Side-chain replacements in a minibinder against a fungal Prp3 domain protein

The target was the small nuclear ribonucleoprotein Prp3 C-terminal domain-containing protein from Agaricales, possibly just one domain of it: MSGPQLFLALARMHHISNPPKFRRLKRFATQANVSGFVKTGKPGVLVFEGEQASIKRFLGNVRGLRYLDFHHVDTKPMPVSQTRRLAGAKNGLQELKDMSELVNVTECIGEKGWFRVQMGMSKGEGFIQKICVENMHYLPNRTKNSRQCDT

The starting design was a minibinder of 78 residues: SPQEEEDQEQVDVFYELAVEEMEEIRRALGVPSLTERQVFALLKELFGKSISERVIRKLTRRVARELARRHRERLRAQ

A model of the two together, with the target as the first chain:
Amino acid sequence: MSGPQLFLALARMHHISNPPKFRRLKRFATQANVSGFVKTGKPGVLVFEGEQASIKRFLGNVRGLRYLDFHHVDTKPMPVSQTRRLAGAKNGLQELKDMSELVNVTECIGEKGWFRVQMGMSKGEGFIQKICVENMHYLPNRTKNSRQCDT
Amino acid sequence: SPQEEEDQEQVDVFYELAVEEMEEIRRALGVPSLTERQVFALLKELFGKSISERVIRKLTRRVARELARRHRERLRAQ
């Protein structure tokens, strides 16, 4: 009784600030049946999940919008039987105000390490703890304050 | 110049994430602020394989300025 194979994806563009174009972006996500978040502003960043065909359809349509420096950064398969975790599995994209909120939602689904690496950082899990121990002689903070994972 | 424009575009790509990472590190260390020298060292460690040191220096100045602004706001709220 396994469900369809779920994928998690990250895309980025120079900025998202044009209201008509942003409305089309959101419509494309709903039409393609992907779920996730979009951080508007500079840069624009998308974190979303769906079946592989849904992700391909969405990305193809977004490329047609001609956002400056649009970049599909990564798509990875989720474990067998994994169900949607973003935006309450609601079809479409929810807007986030800033990068702090986007980082928080990736942390809530256990994907902060993947997100950080795909956004160009050198290390994933445990990096901050290592820096604290090695450079500042500070006891590691094993947990971070985070907001409740919901929408 | 074309190089300056490309450098500025890279700063724009990484700026907001870098600010949030520095605030996370500051909180984990339990300190009220980070110096510009500390910010440079940390950004070099975090992004050094993705962007050049020239870009990291530009990024550092912008990030440190924002961190200083947030620090002042925290002091004012006390």
């Amino acid at each position: 009784m396994s469900g369809p194979q779920l994928f998690l994806a990250l895309a980025r563009m120079h900025h998202i600030s044009n209201p008509p174009k942003f409305r089309r972006l959101k419509r494309f996500a709903t039409q393609a049946n992907v779920s996730g978040f979009v951080k508007t502003g500079k840069p624009g960043v998308l974190v979303f999940e769906g079946e592989q065909a849904s992700i391909k359809r969405f990305l193809g349509n977004v490329r047609g919008l001609r956002y400056l420096d649009f970049h599909h950064v990564d798509t990875k398969p989720m474990p067998v039987s994994q169900t949607r975790r973003l935006a309450g599995a609601k079809n479409g994209l929810q807007e986030l105000k800033d990068m702090s909120e986007l980082v928080n939602v990736t942390e809530c689904i256990g994907e902060k390490g993947w997100f950080r690496v795909q956004m160009g950082m050198s290390k994933g899990e445990g990096f901050i703890q290592k820096i604290c121990v090695e450079n500042m002689h500070y006891l590691p903070n094993r947990t971070k304050n985070s907001r409740q994972c919901d929408t | 110049s074309p190089q300056e424009e490309e450098d500025q575009e890279q700063v724009d790509v990484f700026y907001e994430l870098a600010v949030e990472e520095m605030e996370e590190i500051r909180r984990a260390l339990g300190v009220p602020s980070l110096t510009e020298r500390q910010v440079f060292a940390l950004l070099k460690e975090l992004f050094g394989k993705s962007i050049s040191e020239r870009v990291i220096r530009k990024l550092t100045r912008r990030v440190a300025r924002e961190l200083a602004r947030r620090h002042r706001e925290r002091l004012r709220a006390q």

The site combined a hydrophobic surface, including target Met99, Met119, Met121, Phe127, Ile128 and Ile131, with charged groups such as target Lys39, Lys42, Asp69, Lys112 and Arg116. The binder laid its first helix across this site, while its second helix met the target loop from Gly120 to Ser122. All structures and binding effects described here were predicted by computation, and none was measured. Each trial was made from, and compared with, the best design so far, called the template.

Trial 1, p.Glu24Ile + p.Leu29Lys, ranked far worse than the starting design. In the binder's first helix, Glu24 had formed a salt bridge with target Lys112 and rested against target Ile128, whereas isoleucine only grazed the lysine. Lysine at binder position 29 met target Ile131 in place of Cys132, and binder Glu45 lost a backbone hydrogen bond to target Ser122. The missing charge pair was a plausible cause, though neither replacement was tested alone.

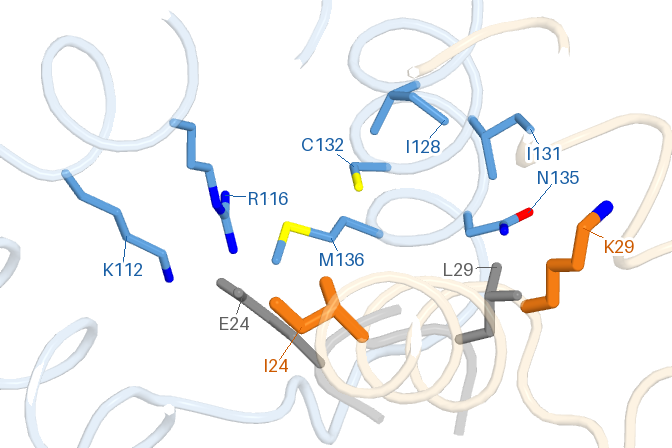
The p.Glu24Ile + p.Leu29Lys replacements near target Lys112, Ile128, Ile131 and Cys132, with old side chains gray, new ones orange and target residues blue. Dashes in these pictures mark polar contacts in a single prediction; the description keeps to bonds found in a majority of the models.

In trial 2, p.Glu20Thr ranked better and became the template. The glutamate, in the first helix, had lain against target Met99 and Ser100; threonine touched target Ser100 and Val103. A compact, uncharged side chain probably suited this partly nonpolar spot better than a carboxylate, which is costly to shield from water.

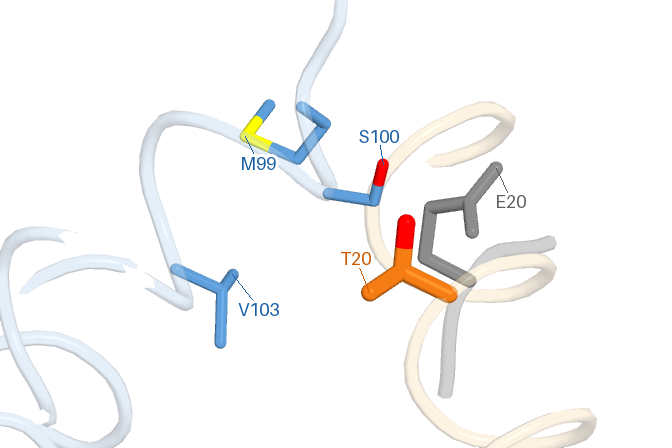
The p.Glu20Thr replacement beside target Met99, Ser100 and Val103.

Trial 3 paired p.Ala28Ile + p.Leu29Val and ranked about the same, so it was not kept. At the end of the first helix, binder Ile28 leaned on target Ile128, which alanine had only brushed, and binder Val29 added target Met136 while retaining Cys132. The extra hydrophobic contact brought no evident gain.

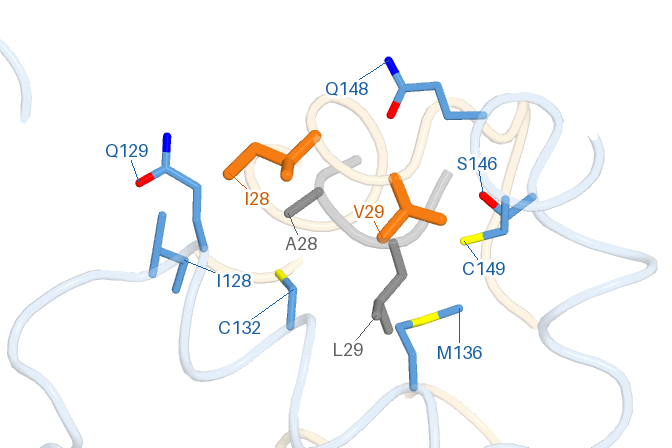
The p.Ala28Ile + p.Leu29Val replacements with target Ile128, Cys132 and Met136.

With p.Thr20Ile, trial 4 ranked level with the template. Isoleucine contacted target Met99 and Ser100 but left Val103, and binder Glu16 lost its hydrogen bond to the target Met99 backbone. Threonine stayed, although the tie suggested that its hydroxyl mattered less than being uncharged and branched, as both residues are.

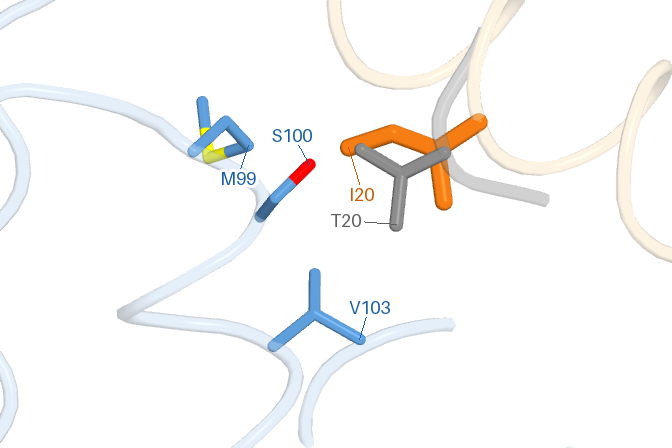
Target Met99, Ser100 and Val103 around p.Thr20Ile.

Trial 5, p.Pro32Ser, left the ranking essentially unchanged. Neither residue made a lasting target contact from this binder loop, so the rigidity of proline seemed dispensable. The template kept it.

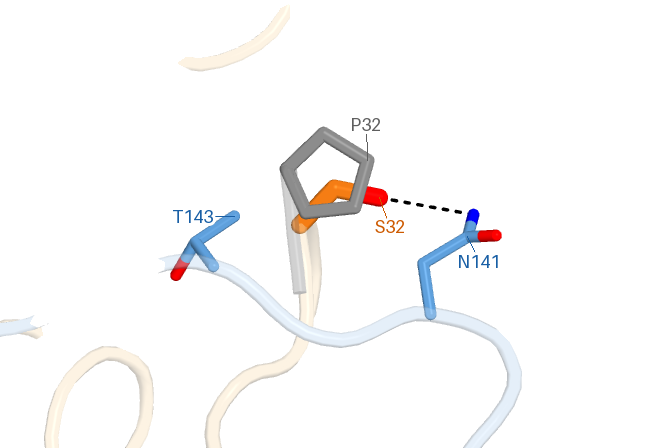
The p.Pro32Ser replacement with target Asn141 and Thr143.

Next door, p.Val31Pro in trial 6 ranked about the same and was set aside. The binder shifted on the target, but proline, like valine before it, found no steady partner from this loop.

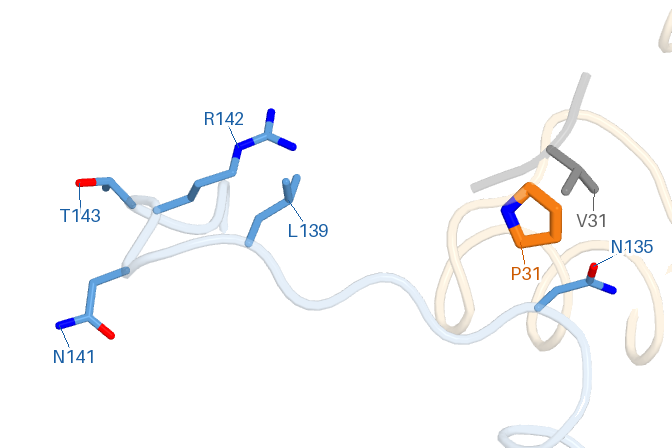
The p.Val31Pro replacement with target Asn135, Leu139 and Arg142.

Trial 7 introduced p.Val13Met, which ranked better and was carried forward. Valine in the first helix had touched target Arg12, whereas methionine lay against target Pro43 as the binder shifted. The longer, flexible side chain may have fitted this surface more closely, though the movement made a purely local explanation uncertain.

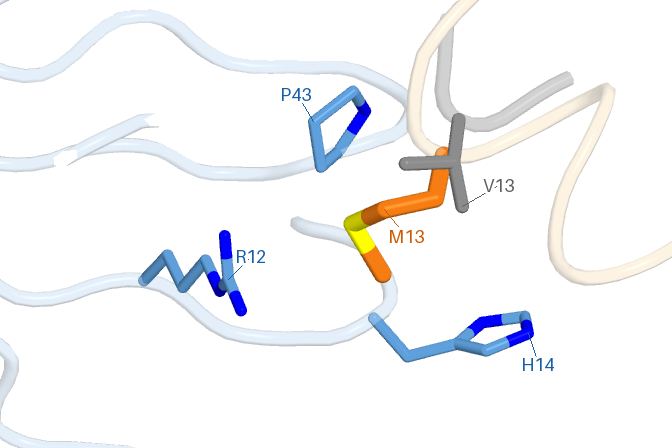
Target Arg12, His14 and Pro43 around p.Val13Met.

In trial 8, p.Glu45Asp ranked on a par with the template and was not adopted. This second-helix position kept its backbone hydrogen bond to target Ser122 and traded contact with target Phe127 for a salt bridge to target Lys130. The gain and loss may have balanced, or both may have mattered little.

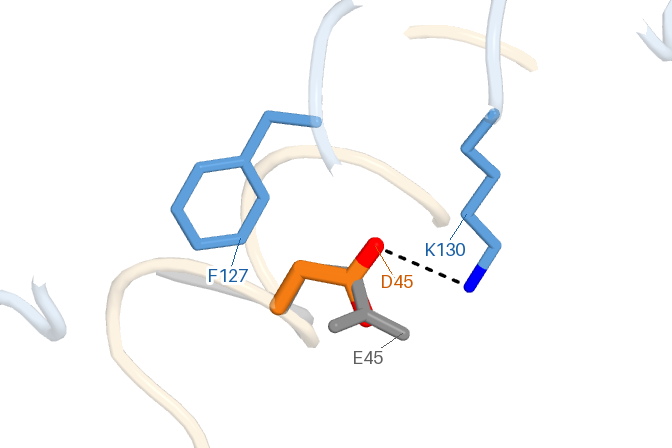
The p.Glu45Asp replacement beside target Phe127 and Lys130.

Trial 9, p.Glu9Arg + p.Leu17Phe, ranked better, and both first-helix replacements entered the template. Binder Glu9 had made a hydrogen bond to target His14 and a salt bridge to target Lys42. Arginine still touched the histidine but paired with target Asp69, a charge that the glutamate had sat unfavorably close to in the starting design. Binder Phe17 kept leucine's contacts with target Met99, Met119 and Met121 and extended them to Val103, Phe115 and Arg116.

The binder also moved, bringing its Asp12 to target His14 and its Met13 from target Pro43 to the target's own Met13. A better-filled hydrophobic pocket and better charge matching were both reasonable explanations, and the trial could not separate them.

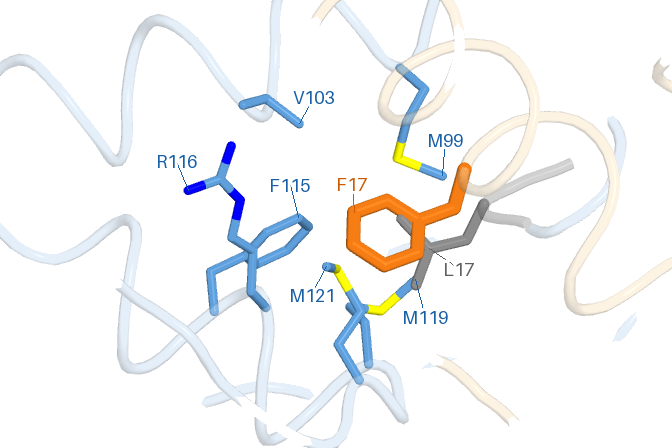
The p.Leu17Phe replacement among target Met99, Val103, Phe115, Arg116, Met119 and Met121.

The p.Glu45Ser replacement of trial 10 made no real difference to the ranking, and glutamate stayed. Serine preserved the hydrogen bond to target Ser122, as aspartate had. Because that bond used the binder's backbone, the side chain was probably free to vary.

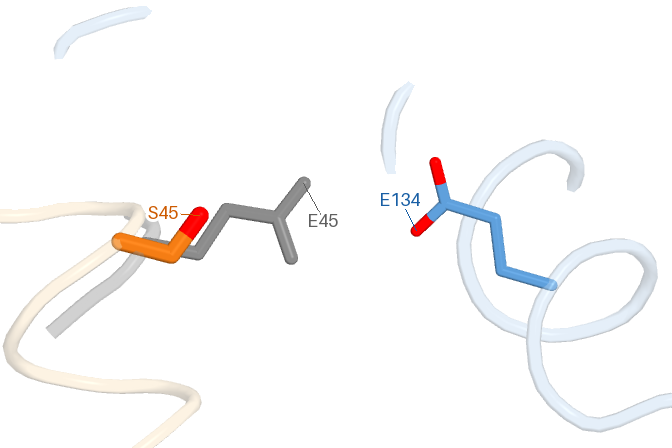
The p.Glu45Ser replacement with target Glu134.

Trial 11, p.Leu46Met, ranked about the same, leaving leucine in place. From the second helix, methionine covered target Met121 and Phe127 as leucine had and kept the main-chain pairing with target Ser122, though another hydrogen bond to that serine disappeared. One sizeable hydrophobic side chain apparently could stand in for the other.

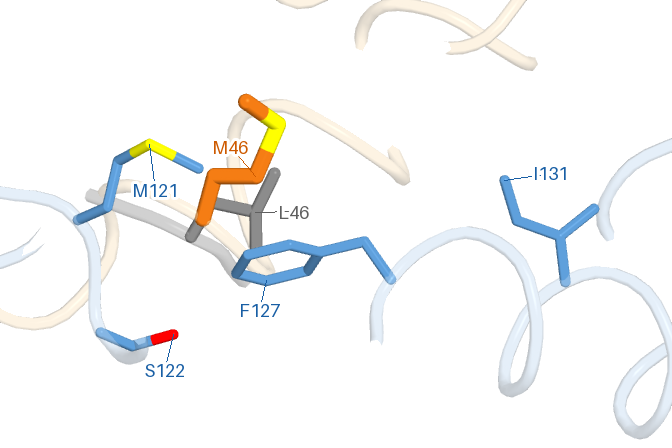
Target Met121, Ser122, Phe127 and Ile131 around p.Leu46Met.

For p.Gly30Glu in trial 12, the ranking held steady and the template was unchanged. Glycine in the binder loop had only skimmed target Gln148, and glutamate made no persistent contact to put its charge to use.

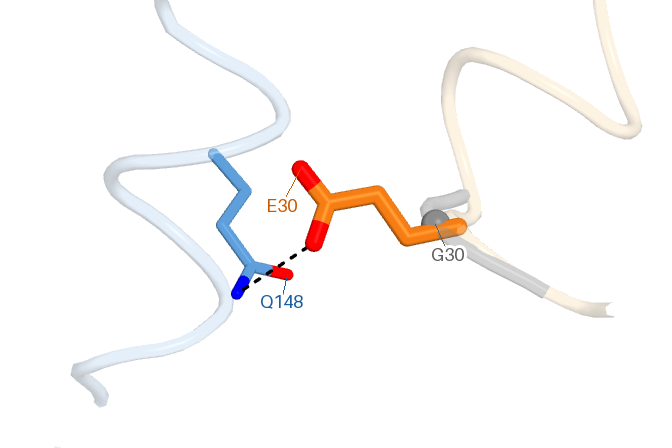
The p.Gly30Glu replacement with target Gln148.

Trial 13 combined p.Met13Ser + p.Glu24Trp and ranked far worse. Serine hydrogen-bonded to target Arg12 but gave up methionine's packing across target Arg12, Met13 and His14. Binder Glu24 had by now been bridging target Lys112 and Arg116, while tryptophan formed no salt bridge and scarcely reached the target. Binder Phe17 and Ile25 also lost hydrophobic contacts. Either replacement could have done the damage, and both were discarded.

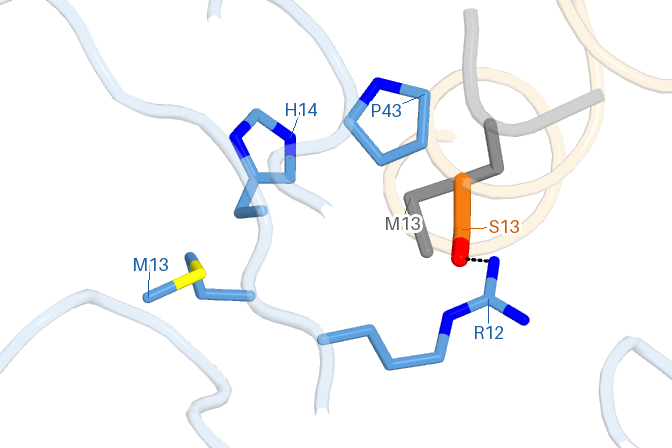
The binder's p.Met13Ser replacement with target Arg12, Met13, His14 and Pro43.

In trial 14, p.Ala28Tyr ranked level with the template and was not retained. Where alanine had hardly made contact, tyrosine lay against target Ile128, Gln129 and Tyr138 and hydrogen-bonded to the glutamine. Binder Ile25, however, came away from target Phe127 and Ile131, which may have offset the gain.

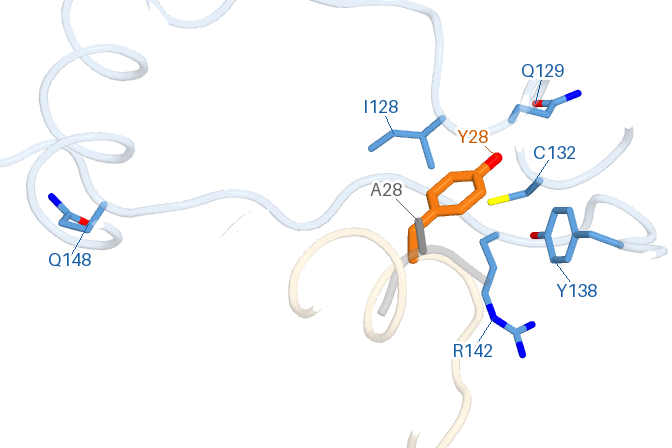
The p.Ala28Tyr replacement near target Ile128, Gln129 and Tyr138.

Trial 15, p.Glu16Arg + p.Glu24Lys, ranked far worse and was rejected. Binder Glu16 had paired with target Lys39 and hydrogen-bonded to the target Met99 backbone, while binder Glu24 had paired with target Lys112 and Arg116. The variant could not be placed reliably on the target, so its contacts were unknown. Reversing both charges probably turned attraction into repulsion.

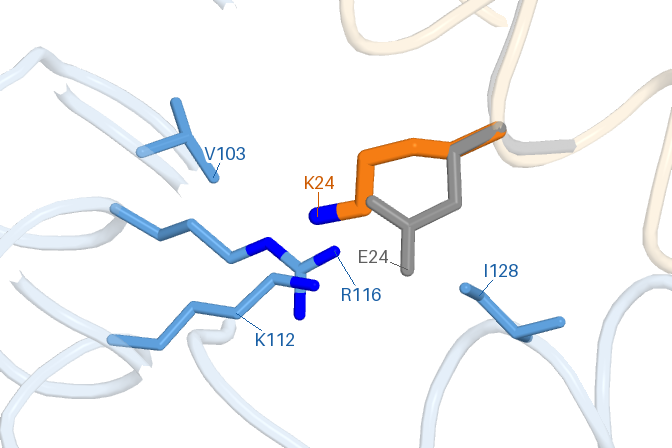
The p.Glu24Lys replacement near target Lys112 and Arg116, with the variant laid onto the template's pose.

With p.Ala28Arg, trial 16 ranked about the same. Unlike alanine, arginine made a salt bridge to target Glu125 and a hydrogen bond to target Gln129, but it also approached the positive charge of target Arg116. Alanine stayed, since aliphatic, aromatic and charged alternatives had all added contacts without a net benefit.

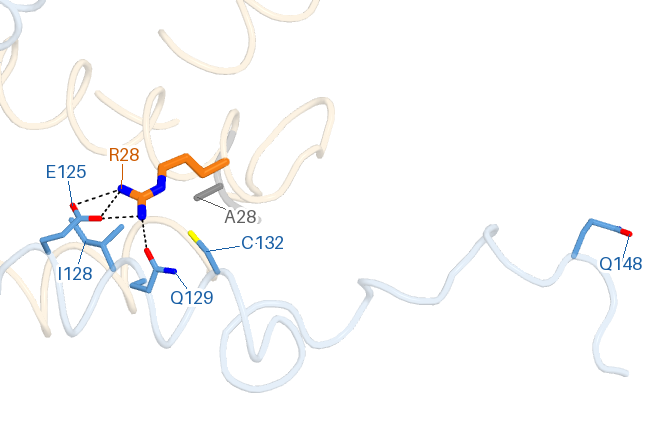
Target Glu125, Gln129 and Cys132 around p.Ala28Arg.

Trial 17, p.Glu21Trp + p.Leu46Ser, ranked far worse and was dropped. Tryptophan in the first helix gained contact with target Phe127 and Ile128 but forfeited glutamate's salt bridge to target Arg116. Serine kept the backbone hydrogen bonds to target Ser122 yet lost leucine's hold on target Met121 and Phe127. The added aromatic surface seemingly could not make up for the lost charge pair, the lost packing, or both.

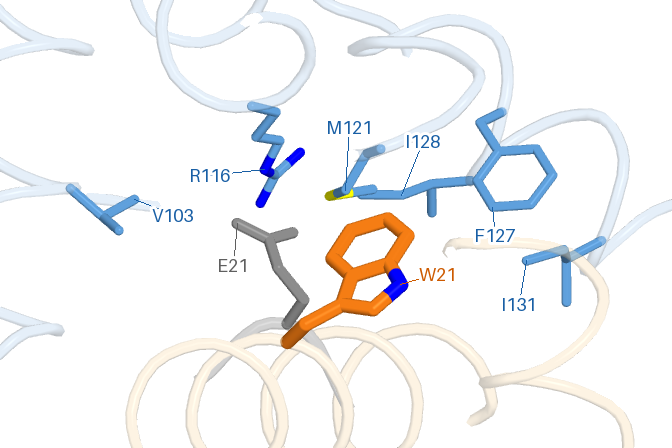
The p.Glu21Trp replacement with target Arg116, Met121, Phe127 and Ile128.

In trial 18, p.Leu46Ala + p.Phe47Tyr ranked far worse, so the template stood. Alanine retained the backbone bonds to target Ser122 and contact with target Phe127, but no longer reached target Met121. Tyrosine sat against target Gly120 and Met121 much as phenylalanine had. Reduced packing at binder position 46 would fit the methionine and serine variants too, but a cost of burying the tyrosine hydroxyl could not be excluded.

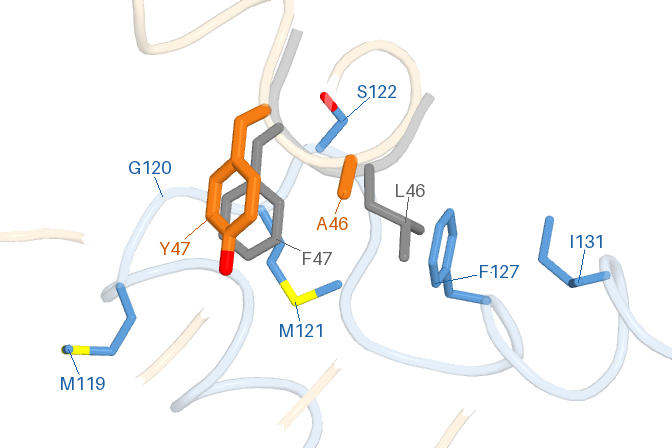
The p.Leu46Ala + p.Phe47Tyr replacements with target Gly120, Met121, Ser122 and Phe127.

The best design overall carried p.Glu9Arg + p.Val13Met + p.Leu17Phe + p.Glu20Thr. It ranked far better than the start and had a confidently predicted interface. Its sequence was: SPQEEEDQRQVDMFYEFAVTEMEEIRRALGVPSLTERQVFALLKELFGKSISERVIRKLTRRVARELARRHRERLRAQ

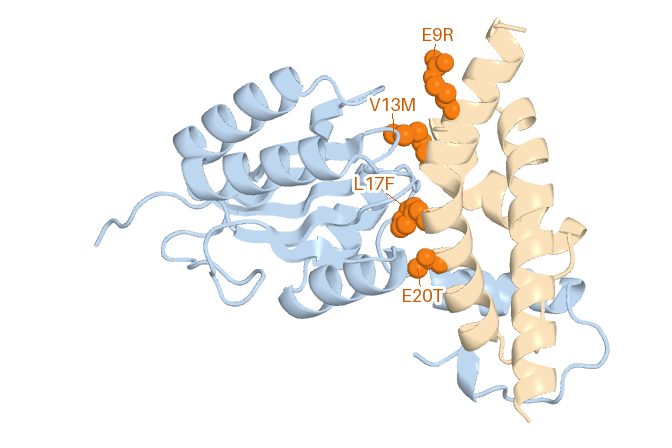
The whole final complex, with the target pale blue, the binder pale orange and the side chains that differ from the start as orange spheres.

The predictions favored a binder with a well-filled hydrophobic center flanked by matching charges. On the binder's first helix, that meant methionine at 13, an uncharged threonine or isoleucine at 20, and phenylalanine at 17 together with arginine at 9, facing the target's methionine-rich pocket and Asp69 respectively. They also favored keeping binder Glu16, Glu21 and Glu24 opposite target Lys39, Arg116 and Lys112. On the second helix, leucine or methionine at 46, beside binder Phe47, covered target Met121 while pairing with the backbone of target Ser122.

The changes to avoid, on evidence from paired replacements only, were removing or reversing those acidic charges, especially at binder position 24, and shrinking the side chains at 13 or 46. Binder positions 28, 30 to 32 and 45 tolerated the replacements tried but offered no gain in predicted binding.